# Nanobody variants against an Aeropyrum DUF424 protein

The surface this nanobody covers, on a DUF424 domain-containing protein from Aeropyrum, is largely hydrophobic. Strands supply a floor of mostly nonpolar side chains, helix and loop residues add aromatic rings, and a glutamate and a glutamine offer polar partners.

The target sequence is: MAMFYIRRVETPEGLVMVLVTDEDVMERAVYDEERGVRIIVSRSFYGGSLGTEADAIKTIEKADIIVLTGEKSVSIGVRMGLVNPDSVLEVKGIKQVQVFKFSY

The starting nanobody is: QLQLVESGGGLVQPGGSLRLSCEASGFTSSIIATGWYRQAPGKQRELVAFITNSGTTRYADSVKGRFTISRDNAKNTVYLQMNSLRPEDTAIYYCATLVRDYWTIPPIKYYWGKGTPVTVSS

A model of the two together, with the target as the first chain:
């Protein structure tokens, strides 16, 4: 059973941000210098409680902003119908997507 | 570069109205939401009203029923219609946008205007 780092943060505007991150990408940093992009998965921000996919889904359902990092985390968002595949950033095999529920 | 220009502030009597404008230019396709904030002398900046690209709005309790936030997507402009103004609405009003930014942690960045002063006084 895959586990995920799950974190909830409230913005100054009172919006709920949820971060769901694959275990195997935590603390990785990858760079694409040609595109000028990077994904830096710091534990200080992306770290949280470990939970199951079911835990992640419950937390995502209550969020305004969702940051999904890693293949398995992004796949959860896709299966929930929240992710436009064209909006997924991938750098050296690590995927990340931001989902803004109020922007649809 | 994303630029925000506020306008429409000024001096008005209690009970009066003003309409603030926040025009965005530059990389506006990355904007996901826009808010109006205000800061009175000696106080912390506070959220007044907030609108998303989908049109969802949120208001501070102190302004509900008096202020209306709206968006003109064709002009990349967000408006704050302020009615029934009171002396306690006196502040510098700032526009801010929330922008997707893959280079920051978190990958969301705020851009702020320089502010437009509003004075409500007899």
């Amino acid at each position: 059973m895959a586990m995920f780092y799950i974190r909830r943060v409230e913005t100054p505007e009172g919006l709920v941000m949820v971060l769901v991150t694959d275990e195997d990408v935590m603390e990785r940093a990858v760079y694409d210098e040609e595109r000028g992009v990077r994904i830096i998965v710091s534990r200080s921000f992306y770290g949280g409680s470990l939970g199951t996919e079911a835990d992640a889904i419950k937390t995502i359902e209550k969020a305004d902003i969702i940051v999904l990092t890693g293949e398995k985390s992004v796949s959860i968002g896709v299966r929930m119908g929240l992710v436009n595949p064209d909006s997924v950033l991938e750098v050296k095999g690590i995927k990340q997507v931001q989902v803004f529920k109020f922007s649809y | 570069q994303l630029q925000l220009v506020e306008s429409g502030g000024g001096l008005v009597q209690p009970g009066g109205s003003l309409r603030l404008s926040c025009e965005a230019s530059g990389f506006t396709s990355s904007i996901i939401a826009t808010g109006w904030y205000r800061q009175a002398p000696g106080k912390q900046r506070e959220l007044v009203a907030f609108i998303t690209n989908s049109g969802t709005t949120r208001y501070a309790d102190s302004v509900k029923g008096r202020f209306t936030i709206s968006r003109d997507n064709a002009k990349n402009t967000v408006y704050l219609q302020m009615n029934s103004l009171r002396p306690e609405d006196t502040a510098i009003y700032y526009c801010a946008t929330l922008v997707r930014d893959y280079w920051t942690i978190p990958p969301i960045k705020y851009y702020w205007g320089k502010g437009t002063p509003v004075t409500v006084s007899s």

Every structure and outcome here comes from computation rather than measurement. Each mutant is compared with the reference, the best design so far. All swaps are in the binder, and residues are numbered sequentially along each chain, not by an antibody scheme.

1. Is Pro106 to Leu, in the binder's CDR3 loop, an improvement over the starting design? No, it is predicted to be on par. Leucine frees the backbone from proline's ring, but neither version settles into a reliable position on the target, so there are no contacts to compare.

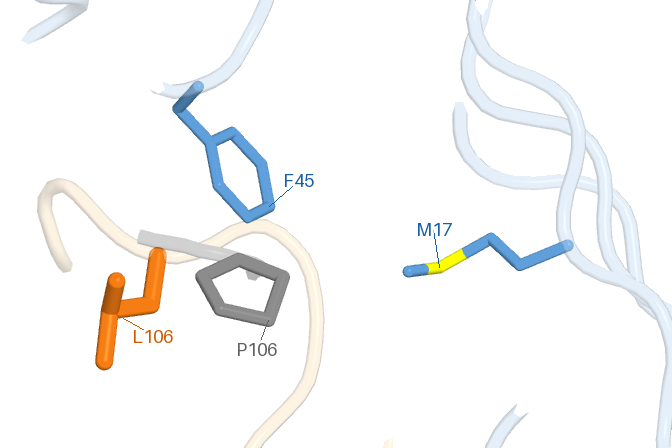
Pro106 to Leu, with the old side chain in gray, the new one in orange, and target residues Met17 and Phe45 in blue. Only one of the repeated predictions is pictured each time, with dashes for its possible hydrogen bonds; only those that persist from model to model count as bonds in the text.

2. Is Trp103 to Ala, also in CDR3, worth pursuing? Not for binding, which is predicted to be unchanged. The tryptophan has no dependable placement, while Ala103 makes a backbone hydrogen bond to the target's Arg38. That bond brings no net advantage, and the start remains the reference.

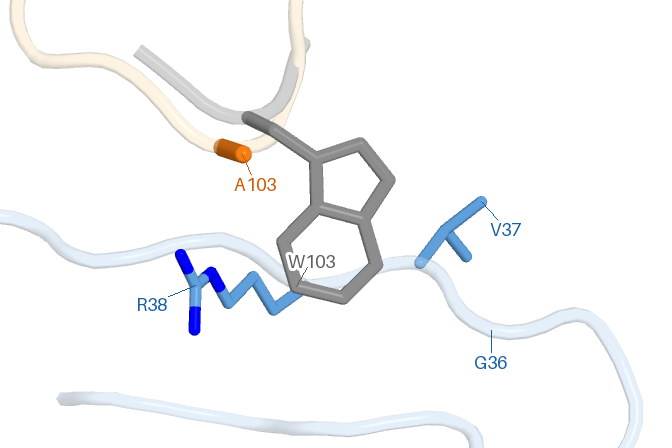
Trp103 to Ala beside target residues Gly36, Val37 and Arg38.

3. Does Arg100 to Leu in CDR3 improve binding? No, it makes predicted binding worse. The swap removes a positive charge and a hydrogen bond donor, which may matter here, but the docking is too uncertain with either residue to show why.

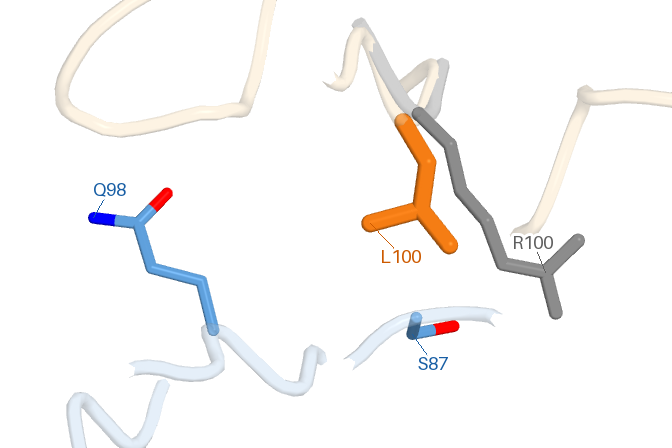
Arg100 to Leu with target residues Ser87 and Gln98, the old binder laid onto the new pose.

4. With Trp103 to Phe, would the binder hold the target more firmly? No, its expected grip is about the same. Phenylalanine keeps an aromatic ring in a smaller form, and the binder's placement stays unresolved.

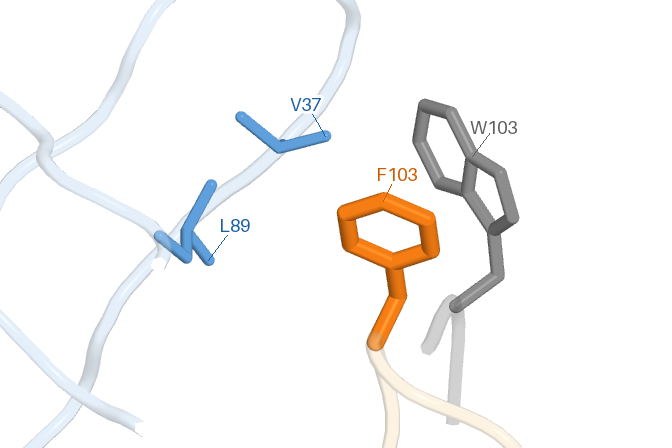
Trp103 to Phe with target residues Val37 and Leu89, the old binder superimposed on the new pose.

5. Is binding gained or reduced with Leu98 to Tyr in CDR3? Neither, according to the prediction. Tyrosine offers a ring and a hydroxyl, but no trustworthy target partner emerges for it or for the original leucine.

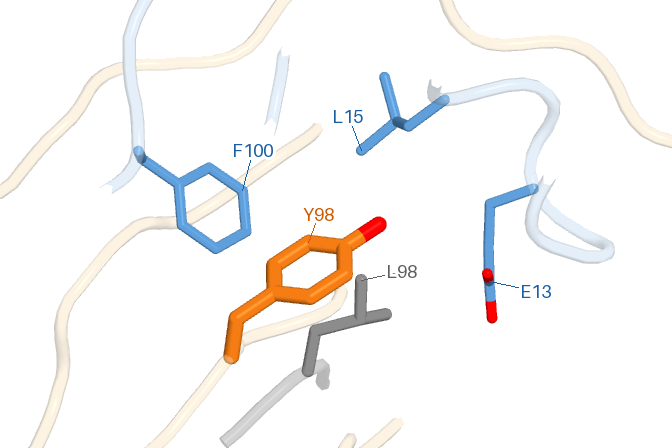
Leu98 to Tyr with the target's Glu13, Leu15 and Phe100.

6. Is Pro107 to Trp in CDR3 harmful or helpful? Neither, apparently, as computed binding stays level. The binder has no well-defined seat before or after, so this says little about how much room a formed interface would leave here.

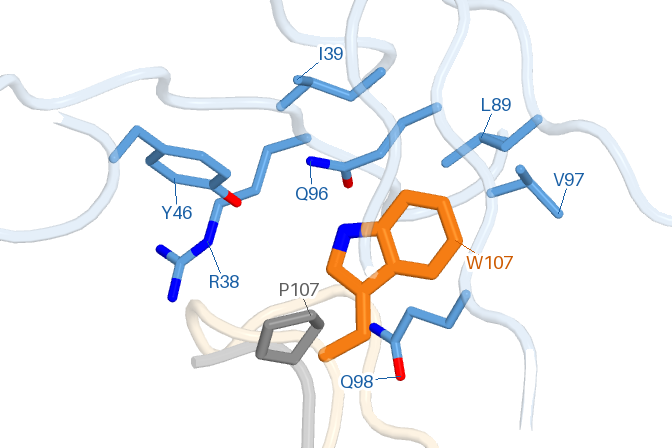
Pro107 to Trp among target residues including Tyr46, Gln96 and Gln98.

7. Is Thr56 to Val, in CDR2, an improvement over the reference? No, the two are modelled as about equal. Valine trades a hydroxyl for a methyl while keeping the branched shape, and how the proteins meet remains unclear.

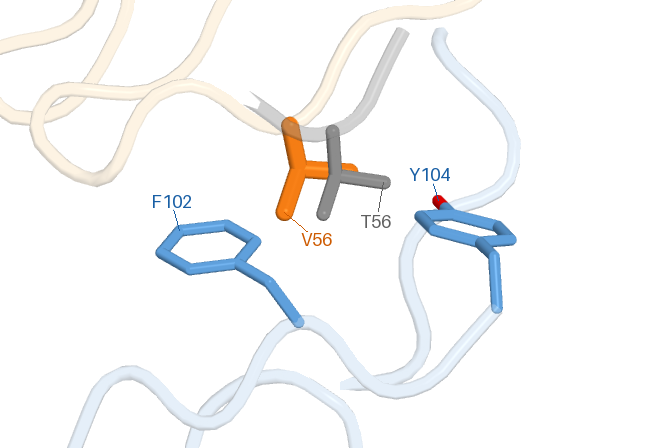
Thr56 to Val with the target's Phe102 and Tyr104.

8. Is Trp103 to Leu worth pursuing? Not for predicted binding, which holds steady. Leucine keeps this CDR3 position hydrophobic without a ring, and neither residue can be assigned reliable contacts.

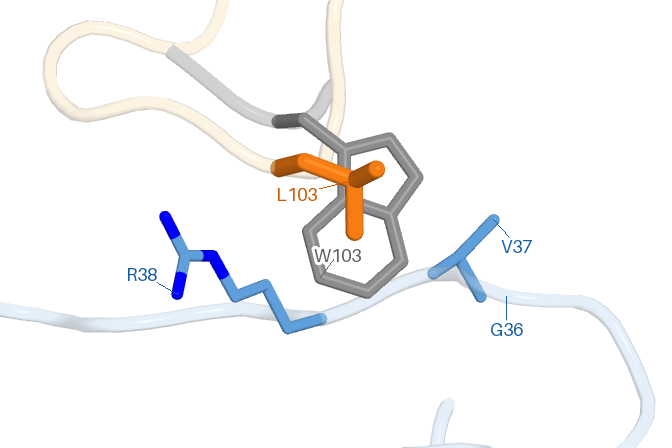
Trp103 to Leu alongside target residues Gly36, Val37 and Arg38.

9. Does Trp103 to Asn improve binding? No, it is predicted to be roughly neutral. Where tryptophan has no settled position, asparagine just grazes the target's Gly36 and Arg38. Small, aromatic, aliphatic and polar replacements all fare alike, suggesting that this side chain is not what limits the starting design.

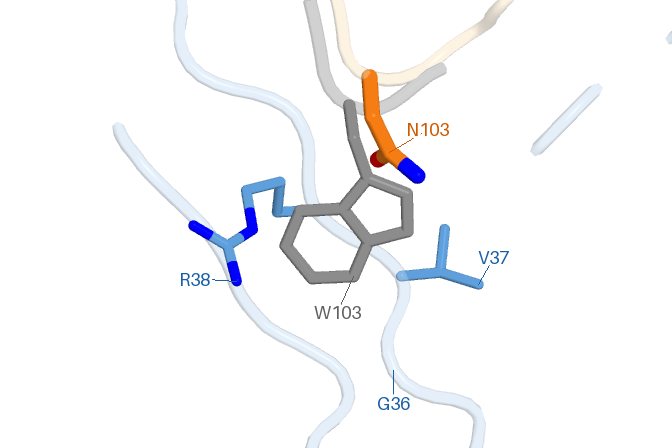
Trp103 to Asn with the target's Gly36, Val37 and Arg38.

10. With Ala33 to Leu in CDR1 and Ile105 to Ser in CDR3, would the binder hold on more firmly? Yes, it is predicted to, and this mutant becomes the reference. Uncertain docking gives way to defined contacts. Leu33 rests against the target's Glu13 and Phe102, while Ser105 lies against the target's Ile40 and hydrogen bonds to its backbone. Leucine plausibly fills space that alanine cannot reach, and serine supplies a hydroxyl that isoleucine lacks. Because the swaps arrive together, neither can take the credit alone.

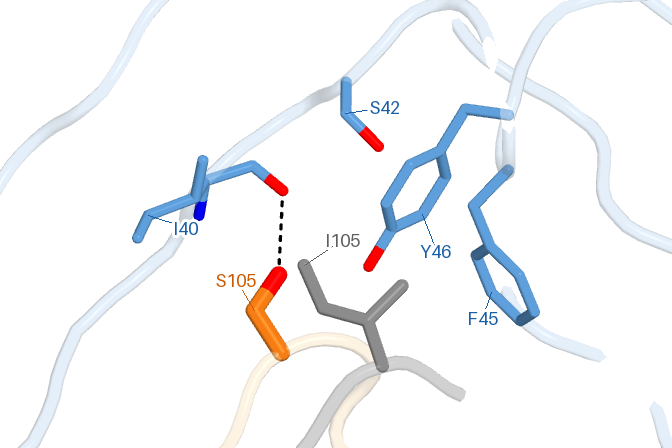
Ile105 to Ser with target residues Ile40, Ser42, Phe45 and Tyr46.

11. Is binding gained or reduced with Leu33 to Arg? Greatly reduced, in the prediction. Leucine's contacts with the target's Glu13 and Phe102 give way to an unreliable placement. Arginine might look like a natural partner for glutamate, but its long, charged side chain probably fits poorly in a spot bordered by a phenylalanine ring.

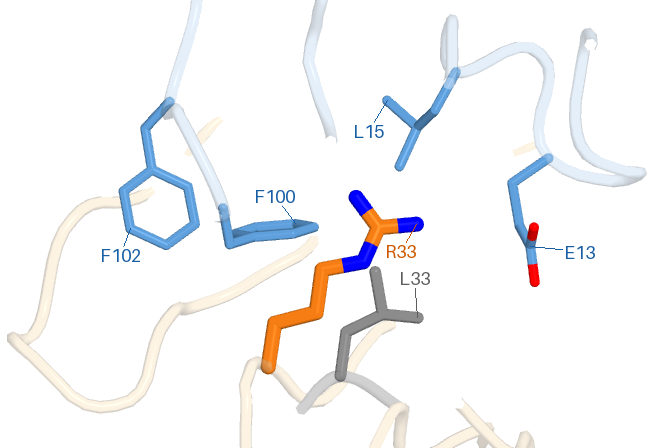
Leu33 to Arg with the target's Glu13, Leu15, Phe100 and Phe102.

12. Is pairing Pro106 to Val with Pro107 to Tyr harmful or helpful? Harmful, apparently, as computed binding falls. In the reference, Pro106 sits against the target's Phe45, and Pro107 brushes its Tyr46, Gln96 and Gln98. The mutant has no clear binding position. Consecutive prolines may hold CDR3 in a useful shape, though this pair cannot show which swap costs more.

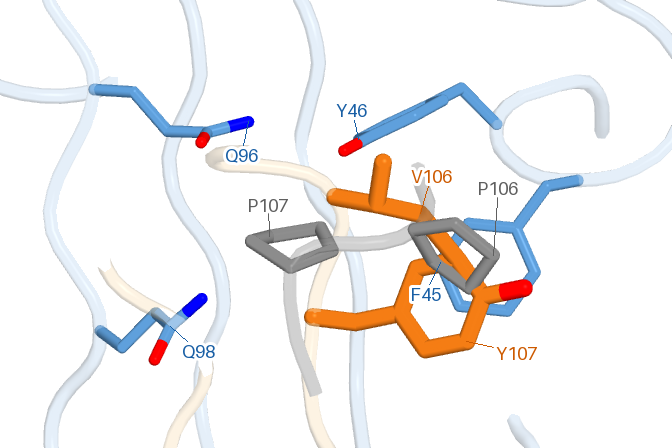
Pro106 to Val and Pro107 to Tyr with target residues Phe45, Tyr46, Gln96 and Gln98.

13. Is Leu33 to Arg together with Pro107 to His an improvement over the reference? No, it is predicted to be a large step backward. The docking becomes uncertain, leaving no dependable replacement for leucine's packing or proline's light contacts. Arg33 alone already causes a large drop, so histidine's share is unknown.

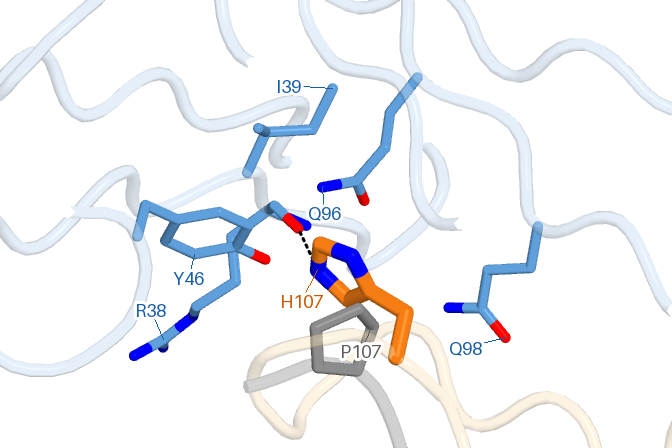
Pro107 to His among target residues including Tyr46, Gln96 and Gln98.

14. Is Thr104 to Gly in CDR3 worth pursuing? Yes, it is predicted to bind better and becomes the reference. Both residues only skim the target's Arg38. Meanwhile, the binder's Tyr102 loses its packing against the target's Val37 and Leu89 and its hydrogen bond to the target's Gln98. The contacts do not explain the gain, though glycine may allow a turn that threonine strains.

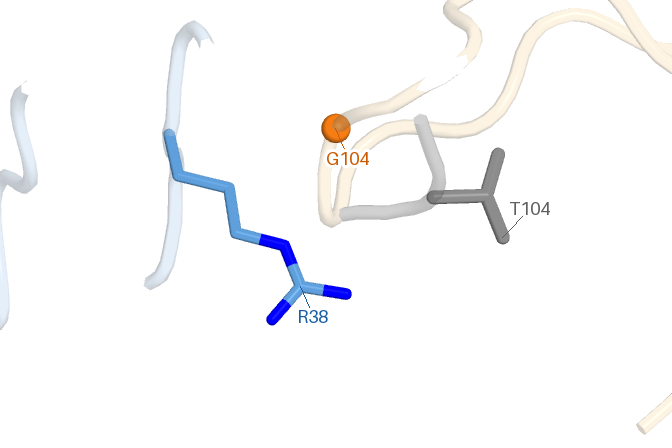
Thr104 to Gly beside the target's Arg38.

15. Does Arg58 to Trp in CDR2 improve binding? No, it makes modelled binding far worse. Neither side chain keeps a consistent contact with the target, yet the binder's Ile32 loses its packing against the target's Phe102. The effect may be indirect, with the bulky ring disturbing how the binding loops sit.

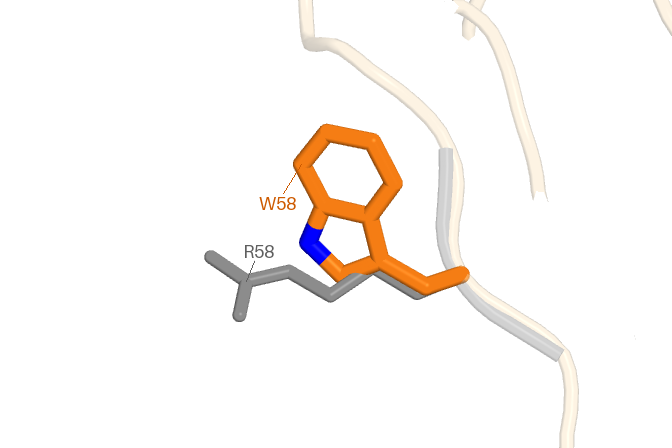
Arg58 to Trp, with the old binder laid onto the new pose and no target residue near enough to draw.

16. With Pro106 to Gly, would the binder hold the target more firmly? No, it is expected to hold less firmly. Proline nestles against the target's Phe45, whereas glycine makes only glancing contact with that ring and neighboring Tyr46. The binder's Arg100 also loses its packing against the target's Phe100. The likely cost is both nonpolar surface and loop stiffness.

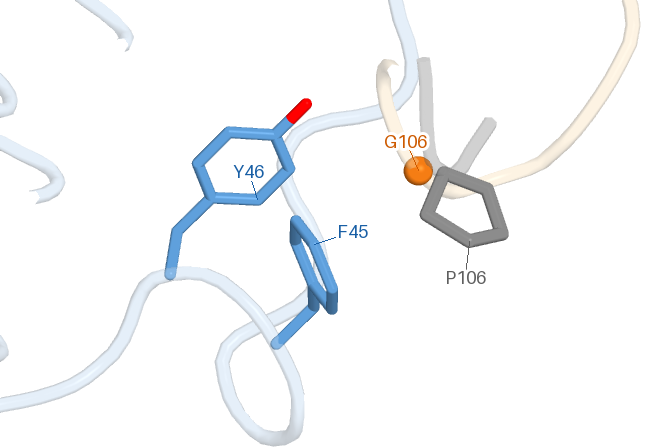
Pro106 to Gly with target residues Phe45 and Tyr46.

17. Is binding gained or reduced with Ser105 to Trp? Predicted binding is reduced. Tryptophan keeps contact with the target's Ile40 and spreads over its Ser42 and Phe45, but serine's hydrogen bond to the Ile40 backbone disappears. A small polar group seems to suit this spot better than broad coverage does.

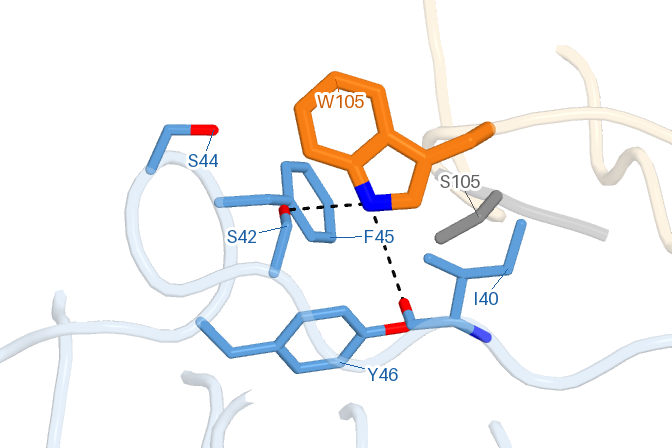
Ser105 to Trp with the target's Ile40, Ser42, Ser44, Phe45 and Tyr46.

18. Is Thr52 to Met in CDR2 harmful or helpful? Helpful, the prediction suggests, and this mutant becomes the reference. Both residues lean on the target's Phe102, but flexible, nonpolar methionine may fit the ring better. Elsewhere, the binder's Arg100 gains hydrogen bonds to the target's Tyr104 and Gln98 backbone, and the binder's Ser105 gains contact with the target's Phe45. Some of the benefit may therefore come from a wider adjustment of the interface.

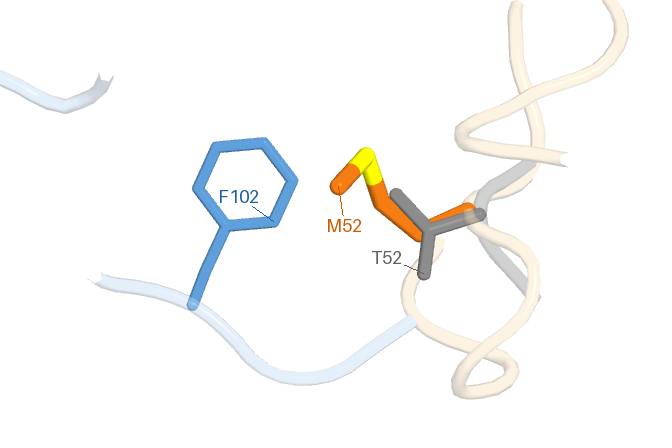
Thr52 to Met with the target's Phe102, the old binder overlaid on the new pose.

19. Is Pro107 to Leu an improvement over the reference? No, it is a large step backward in predicted binding. In this reference, Pro107 fits against the target's strand residues Met17, Val67 and Gln98. Leucine keeps the latter two but loses Met17. The binder's Ile108 picks up that methionine, and its Arg100 now presses against the target's Gln98, without making up the loss. Proline's compact shape and backbone restraint probably matter more than hydrophobicity alone.

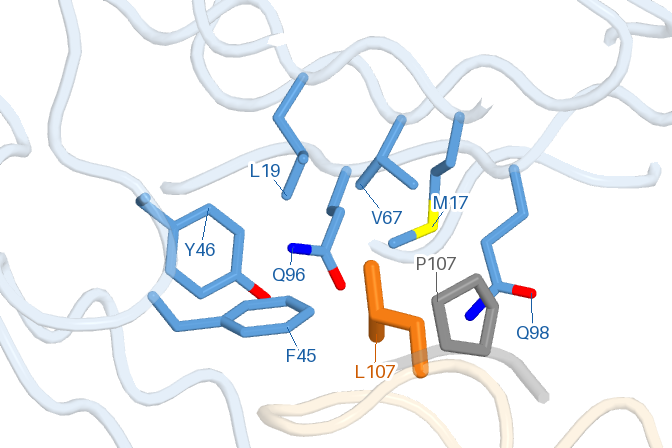
Pro107 to Leu among target residues including Met17, Val67 and Gln98.

The best design overall is mutant 18, which carries Ala33 to Leu, Thr52 to Met, Thr104 to Gly and Ile105 to Ser. It is predicted to bind far better than the start, with a confidently modelled interface.

Its sequence is: QLQLVESGGGLVQPGGSLRLSCEASGFTSSIILTGWYRQAPGKQRELVAFIMNSGTTRYADSVKGRFTISRDNAKNTVYLQMNSLRPEDTAIYYCATLVRDYWGSPPIKYYWGKGTPVTVSS

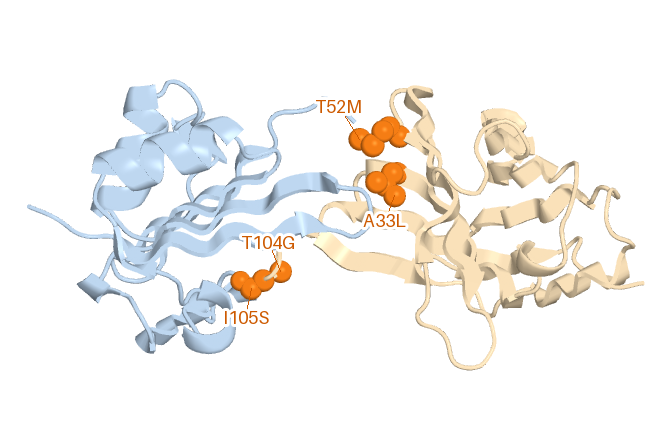
The whole final complex, with the target in pale blue, the binder in pale orange and the side chains that differ from the start as orange spheres.

The predictions favor nonpolar cover for the target's Phe100, Phe102 and Tyr104. The binder's Ile32 spans these rings, with its Met52 on Phe102, its Ile108 on Phe100, and its polar Ser30 and Asn53 against Tyr104. The target's Glu13 takes hydrogen bonds from the binder's Tyr37 and Tyr110 and is flanked by the binder's Leu33, Leu47 and Phe50. Of these binder positions, only 33 and 52 are tested by swaps.

In CDR3, the predictions favor arginine at 100, which combines packing with hydrogen bonds, glycine at 104 and a small polar residue at 105. In the final model, Ser105 hydrogen bonds to the target's Tyr46 rather than Ile40. Prolines suit both 106, against the target's Phe45, and 107, against its strands.

The predictions disfavor arginine at binder position 33, tryptophan at 58 or 105, and replacing either proline once the interface has formed. Swaps at those prolines look harmless while the docking is uncertain, so tolerance in a poorly placed binder is a weak guide to what a well-seated one needs.